The target was RNA polymerase subunit sigma-24 from Chlorobaculum thiosulfatiphilum.

Target sequence: MIEIKKTPMDLIDDIYSLAYWMTGNEKASNELVSTTCLNADLKAPETEVLKTFRECYLDAYGQSADLDIHETTENNGGLIESLRQWAADIKLSVLLSELTGMRHAQISDIIGKPVDTVRLWLFWGRKFFAHDNLMRASA

Starting minibinder sequence: SRSSLFSFVDFLGRFYEEIAKKAEKFANNEEFYKLISEQLELIKEGDEDDLDKKLETLNKIKDIIEQ

Folding the sequences together gives this model.
């Protein structure tokens, strides 16, 4: 053996941390973790489990969107939902990098976006406070 | 440190949740939805040269939802 793989329980702990950051809500976190565990093979490579986690989040997030962009306008609800889904992938990309230490190529595989896109999102995040704080310091 | 990235995550979560909550309030605001569309394009297809535009567009949306 070259290395000791994470146990299913170690992976569940990581998924729990990701779920809490993604949802901000203990009940939603518990539901997302449970759904991920039901739909994933926890003995599979971590990247495959995290693809399942992402799919479960996006499915559950669509249900949470019953709060409820579509009730506001016919044409604009799809735009807001699209923004929320892309924002979820940005959030997940950052969390995978910072909480699990994944390389950009692994994140690209999990998210299903080009590695250059992931790299640019992380670059944007690192610059965010420098630019935003300077623009807002006078307020 | 990695605190700026965690602050970014927290900001994105709160910001996009606020947009979703307030979308009905801005249903007739054409500027708001134009800015949302622009932000999407920058997210999908932008590059390093678009950073200032990403931040500018984001702050305009923020100003609208906070007014």
């Amino acid at each position: 053996m070259i290395e000791i793989k994470k146990t299913p329980m170690d992976l569940i702990d990581d998924i729990y941390s990701l779920a809490y950051w993604m949802t901000g809500n203990e009940k939603a976190s518990n539901e997302l973790v449970s759904t991920t565990c039901l739909n994933a093979d926890l003995k599979a490579p971590e990247t495959e489990v995290l693809k399942t986690f992402r799919e479960c989040y996006l499915d559950a997030y669509g249900q949470s969107a019953d709060l409820d962009i579509h009730e506001t306008t016919e044409n604009n609800g799809g735009l807001i939902e699209s923004l929320r889904q892309w924002a979820a992938d940005i959030k997940l990309s950052v969390l995978l990098s910072e909480l699990t230490g994944m390389r950009h190529a692994q994140i690209s595989d999990i998210i299903g976006k080009p590695v250059d896109t992931v790299r640019l999102w992380l670059f944007w995040g690192r610059k965010f406070f420098a630019h935003d704080n300077l623009m807002r310091a006078s307020a | 440190s990695r605190s700026s990235l965690f602050s970014f995550v927290d900001f994105l979560g709160r910001f996009y949740e606020e947009i979703a909550k307030k979308a009905e309030k801005f249903a007739n605001n054409e500027e708001f939805y134009k800015l949302i569309s622009e932000q999407l394009e920058l997210i999908k297809e932008g590059d390093e040269d678009d950073l200032d535009k990403k931040l500018e567009t984001l702050n305009k949306i923020k100003d609208i939802i906070e007014q």

All structures and outcomes described here were predicted by computation, and none was measured experimentally.

The L5Q mutation in helix 1 was predicted to diminish binding severely relative to the starting design, which served as the reference. Binder Leu5 had rested against target Val94, Glu98, Gly125 and Arg126, whereas the glutamine variant could not be placed reliably on the target. A polar amide was probably costly to bury where leucine had fitted.

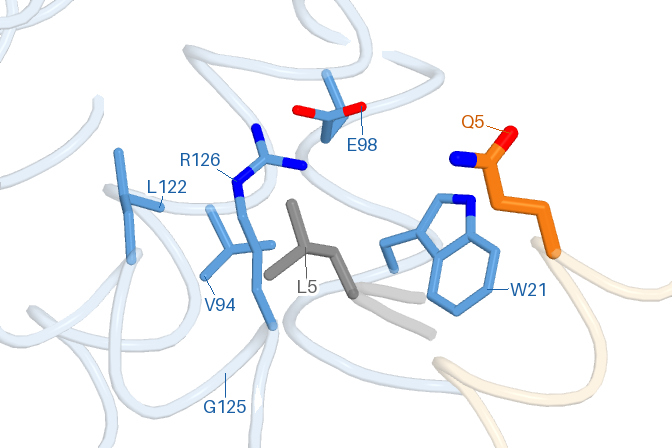
L5Q is overlaid on the earlier pose near target Val94, Glu98, Gly125 and Arg126, with the old side chain gray, the new one orange and target residues blue. Throughout, dashed lines are the polar contacts of just the one model drawn; a bond that most other predictions lack is treated as absent in the text.

A variant combining I43T in helix 2 with L58V in helix 3 was predicted to bind far more weakly. Binder Ile43 had contacted target Trp86, Ile90 and Trp121, and Leu58 had met target Phe128. The variant's binding geometry was uncertain. Both replacements removed hydrophobic bulk beside aromatic rings, and either could have been responsible.

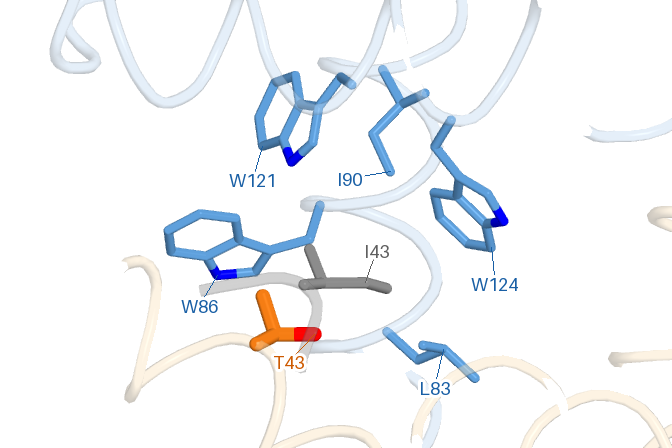
I43T is overlaid on the earlier pose beside target Trp86, Ile90 and Trp121.

Together, L12I in helix 1 and L58N were predicted to diminish binding sharply. Binder Leu12 had lain against target Ile90 and Lys91, but no dependable arrangement emerged for the variant. Altered branching at position 12 or a polar group facing target Phe128 may have disrupted the fit.

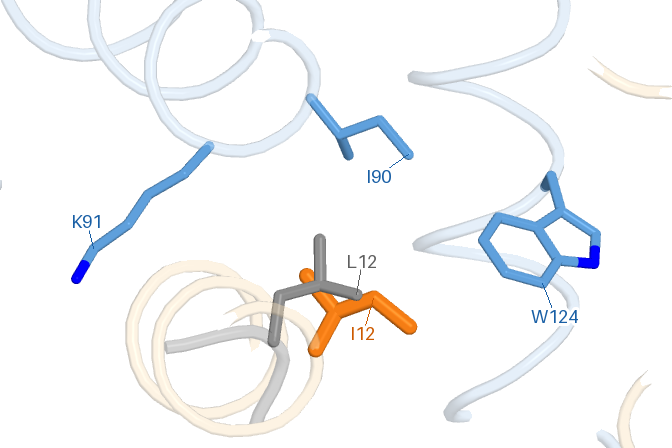
L12I is shown with target Ile90, Lys91 and Trp124.

With E17W in helix 1, the design was predicted to bind more weakly. Glutamate and tryptophan alike only grazed target Arg84, so the contacts did not explain the loss. Removing a negative charge near that arginine may have contributed.

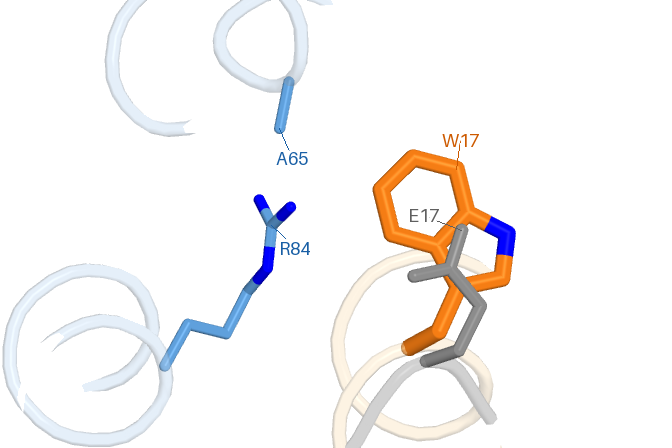
E17W is shown with target Ala65 and Arg84.

The helix 2 mutation Y33N left predicted binding essentially unchanged. Binder Tyr33 had covered target Asn76, Leu79 and Ile80. Asparagine retained only Asn76 but hydrogen-bonded to it, and binder Asn28 gained a hydrogen bond to target Asn75. These polar contacts may have offset the lost packing. The reference was kept.

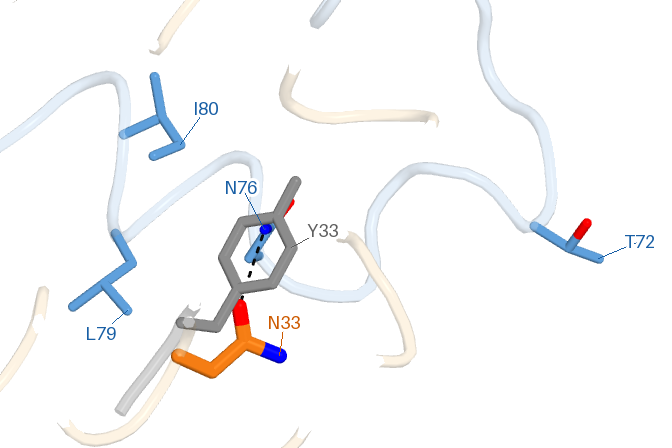
Y33N is shown with target Asn76, Leu79 and Ile80.

The pairing of L12D with L40Y in helix 2 was predicted to bind much more weakly. Binder Leu40 had nestled among target Leu79, Ser82, Leu83 and Trp86, and the variant settled into no clear position. A charge beside hydrophobic target Ile90 was a plausible cause, as was crowding by the tyrosine ring.

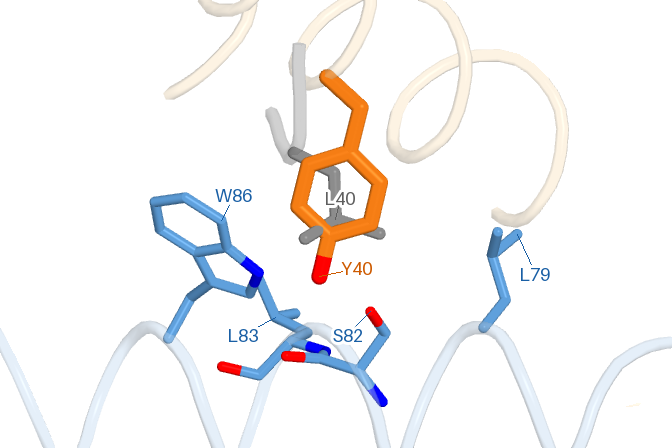
L40Y is overlaid on the earlier pose among target Leu79, Ser82, Leu83 and Trp86.

Combining V9A in helix 1 with K54F in helix 3 was predicted to boost binding. Binder Ala9 kept valine's contacts with target Lys91 and Val94 but lost Leu95. Phe54, like the lysine before it, lay against target Trp124, and its ring may have suited the indole better. Binder Arg2 and Ser4 also gained hydrogen bonds to the target backbone, perhaps because alanine let helix 1 sit closer. Neither mutation could be credited alone, and both entered the new reference.

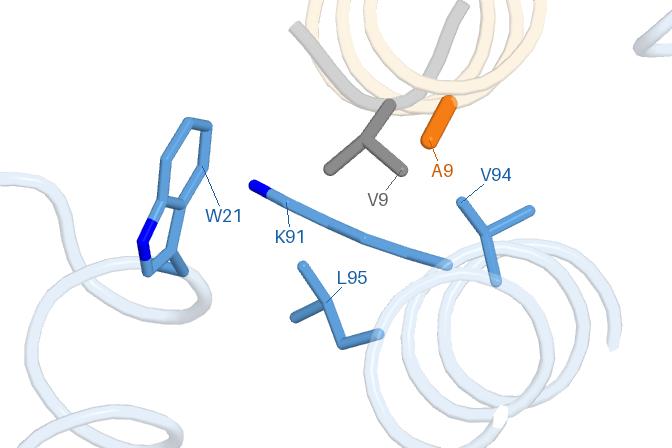
V9A is shown with target Lys91, Val94 and Leu95.

A variant carrying L40M and the helix 3 mutation N59V was predicted to bind about as tightly as this reference. Binder Met40, also hydrophobic, reproduced leucine's contacts. Val59 touched target Asn133, where asparagine had only brushed Leu134. Neither mutation was retained.

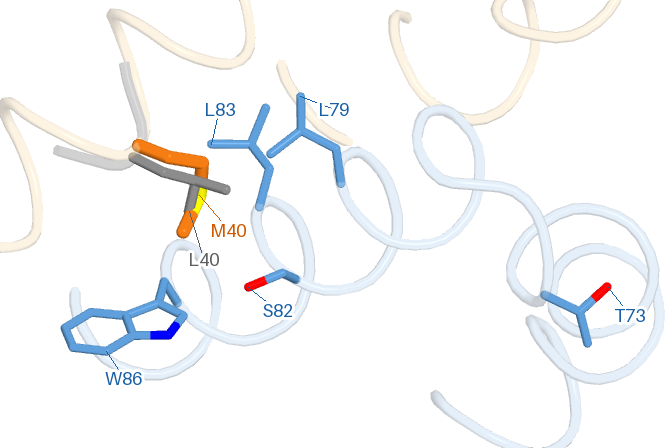
L40M is shown with target Leu79, Ser82, Leu83 and Trp86.

F8D in helix 1 was predicted to diminish binding. Binder Phe8 had filled a site formed by target Ile90, Trp124, Gly125 and Phe128. Aspartate instead hydrogen-bonded to the backbone of target Phe129 and Ala130. Binder Asp10 gained a salt bridge to target Lys91, while Ser4 lost hydrogen bonds. The new polar contacts apparently could not replace a buried aromatic ring.

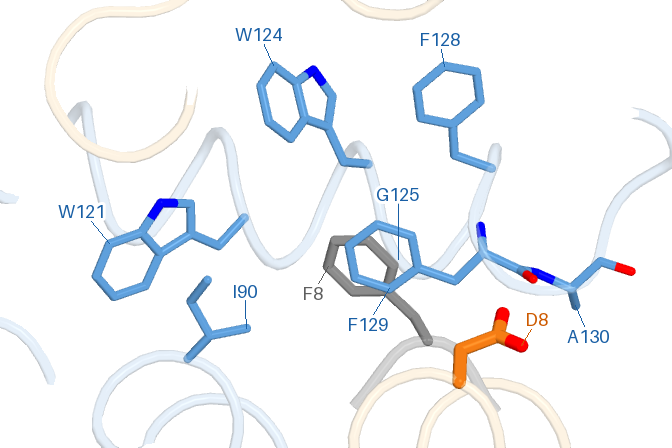
F8D is shown with target Ile90, Trp124, Phe128, Phe129 and Ala130.

Two helix 3 mutations, E48F and K62T, made no appreciable difference to predicted binding and were set aside. Binder Phe48 added target Leu120 to the glutamate's existing contact with Phe123, while Thr62 gave up lysine's marginal contacts. The salt bridge from binder Arg2 to target Glu98 disappeared, as did hydrogen bonds from Ser4, possibly cancelling any gain.

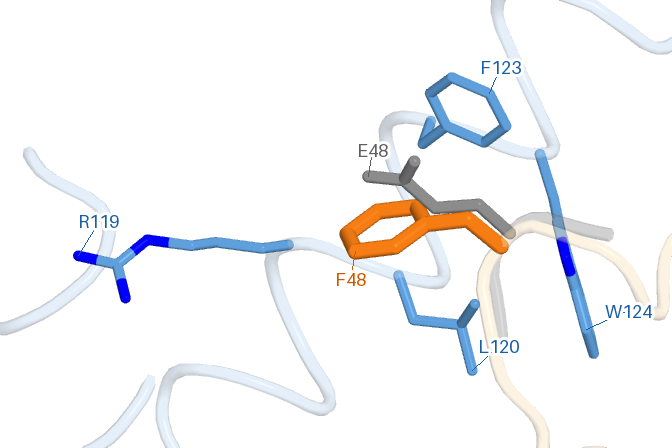
E48F is shown with target Leu120, Phe123 and Trp124.

The G13I variant, altered in helix 1, was predicted to bind more tightly. Binder Gly13 had made no lasting contact, whereas isoleucine reached target Ala87, Ala88 and Lys91. Binder Ile19 also met target Ile80, although Ser4 lost some hydrogen bonds. Isoleucine probably filled vacant space against the two alanines and the aliphatic part of the lysine. This variant became the reference.

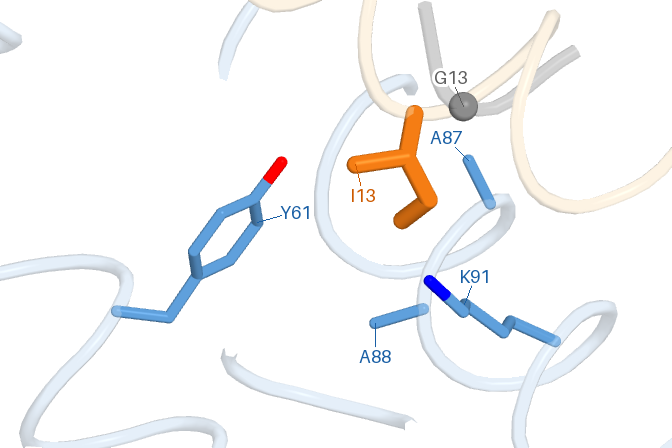
G13I is shown with target Ala87, Ala88 and Lys91.

N59M was predicted neither to boost nor to diminish binding and was not adopted. Binder residue 59 exchanged target Leu134 for Met135, which binder Phe11 also contacted. Extra hydrophobic surface near the end of the target chain seemed to add little.

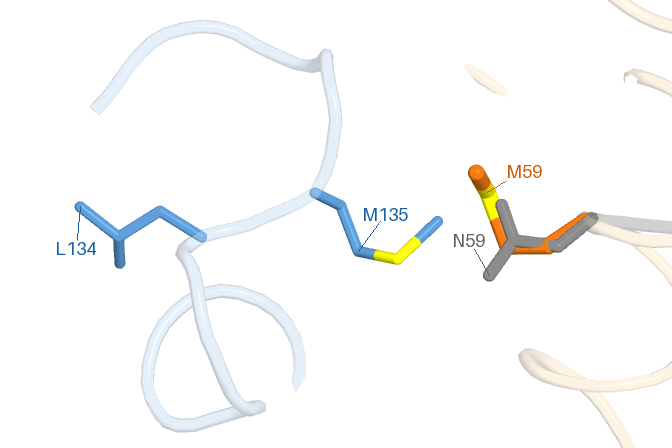
N59M is shown with target Leu134 and Met135.

Predicted binding held level with the loop mutation A27K plus I43L, so the reference stood. Binder Lys27 lost alanine's faint contacts with target Thr72, Thr73 and Asn76. Leu43 kept the contact with target Trp86 and the backbone hydrogen bond to Trp121, but no longer packed against Ile90 or Trp121. Hydrogen bonds regained by binder Ser4 may have compensated.

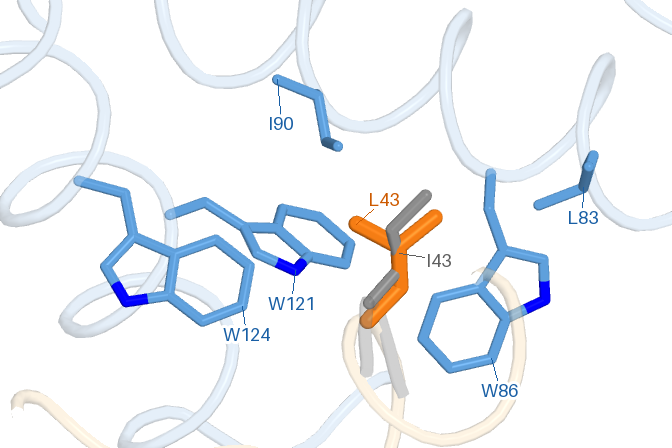
I43L is shown with target Trp86, Ile90 and Trp121.

The L40E variant was predicted to bind comparably and was not carried forward. Binder Leu40 had contacted target Ser82, Leu83 and Trp86. Glutamate lost Leu83 but hydrogen-bonded to the other two, suggesting that this site could accept a charge when polar partners were within reach.

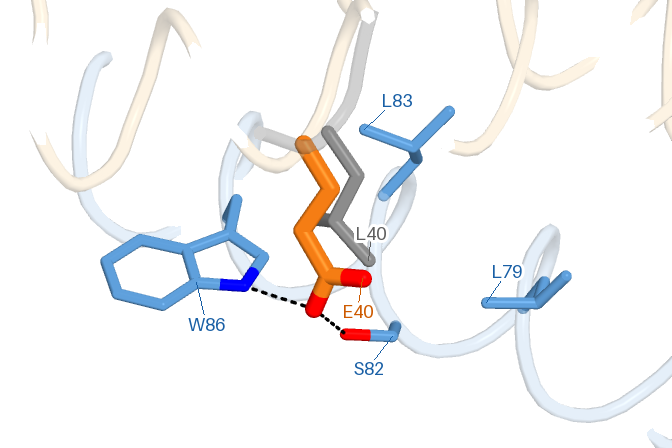
L40E is shown with target Ser82, Leu83 and Trp86.

F6I in helix 1, together with L51W in helix 3, had little net effect on predicted binding. Binder Ile6 kept target Trp21 and Leu95 but lost phenylalanine's contacts with Val94, Glu98 and Leu99. Trp51 added target Phe128 to leucine's contacts with Trp124 and Lys127, while binder Leu55 lost Phe128. Gains and losses may have balanced, and the reference remained.

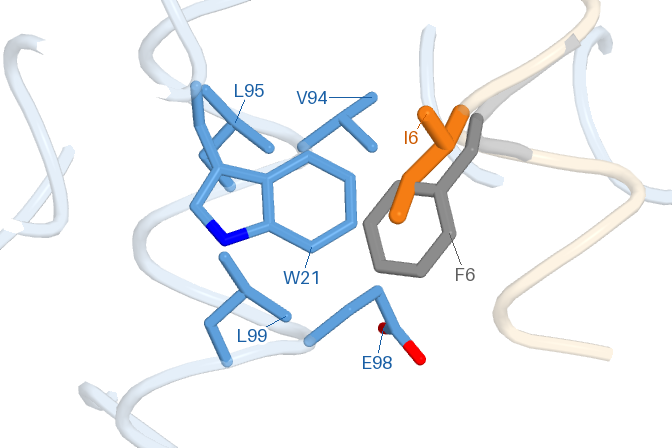
F6I is shown with target Trp21, Val94, Leu95, Glu98 and Leu99.

With S7D in helix 1, the design was predicted to bind no more tightly or weakly. Aspartate leaned on target Phe129, which serine had only skimmed, and binder Phe54 and Leu58 gained contact with target Phe128. Position 7 was probably exposed enough to tolerate a charge. Serine was kept.

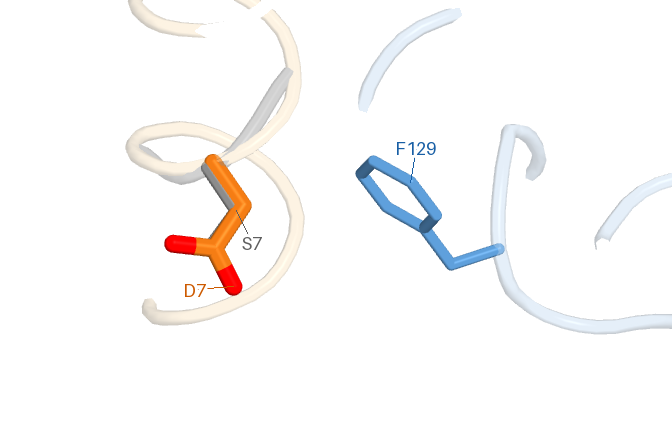
S7D is shown with target Phe129.

S7P combined with F54T was predicted to diminish binding greatly. Binder Pro7 remained at the fringe of target Phe128 and Phe129, and Thr54 still touched target Trp124. However, binder Arg2 and Ser4 lost hydrogen bonds to the target backbone, and Phe8 lost target Ile90. Proline may have distorted helix 1, or threonine may have covered the indole poorly.

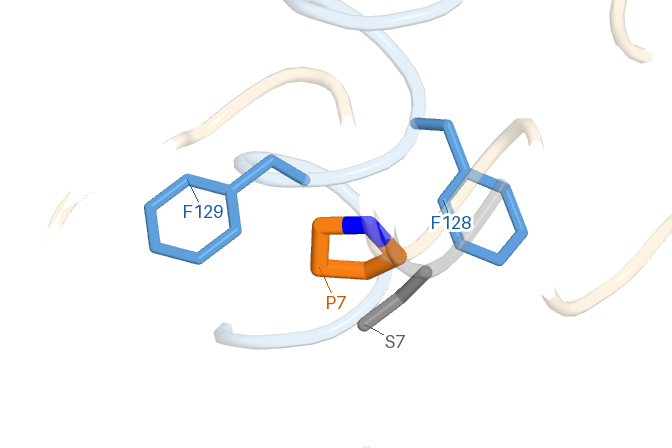
S7P is shown with target Phe128 and Phe129.

A variant with I13G and the helix 2 mutation S37A was predicted to bind more weakly. Binder Gly13 forfeited the contacts with target Ala87, Ala88 and Lys91, while Ala37 pressed on target Leu79, which serine had scarcely reached. Given the earlier result for G13I alone, losing the isoleucine was the likelier cause.

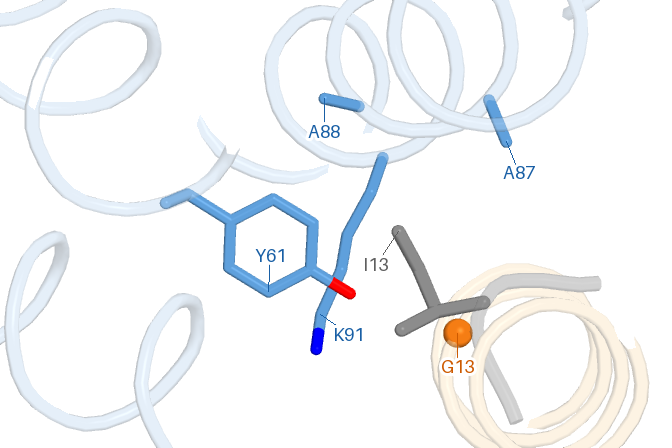
I13G is shown with target Ala87, Ala88 and Lys91.

The best design overall carried V9A, G13I and K54F and was predicted to bind far more tightly than the starting design.

Final sequence: SRSSLFSFADFLIRFYEEIAKKAEKFANNEEFYKLISEQLELIKEGDEDDLDKFLETLNKIKDIIEQ

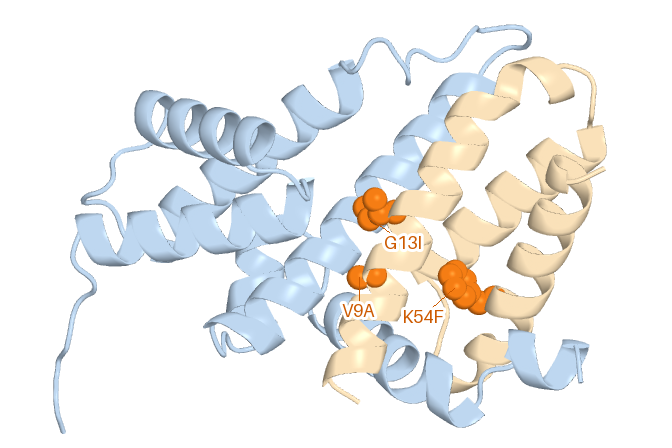
The final complex is shown with the target pale blue, the binder pale orange and side chains differing from the start as orange spheres.

The predictions favored a largely hydrophobic interface anchored by binder helix 1. Single mutations supported leucine at position 5 against target Val94 and Gly125, phenylalanine at 8 among target Ile90, Trp124 and Phe128, and isoleucine at 13 over target Ala87, Ala88 and Lys91. Alanine at 9 and phenylalanine at 54, the latter facing target Trp124, were favored as a pair. Paired mutations also suggested keeping leucine at binder positions 12 and 58, and isoleucine or leucine at 43 beside target Trp86.

Binder positions 33 and 40 accepted polar side chains that found hydrogen-bond partners, and 7 and 59 tolerated some substitutions without benefit. The predictions argued against glutamine at 5, aspartate at 8, glycine at 13 and tryptophan at 17, and less directly against proline at 7, aspartate at 12, tyrosine at 40 and threonine at 43 or 54. Overall, they favored filling vacant space along helix 1 while preserving its existing hydrophobic contacts.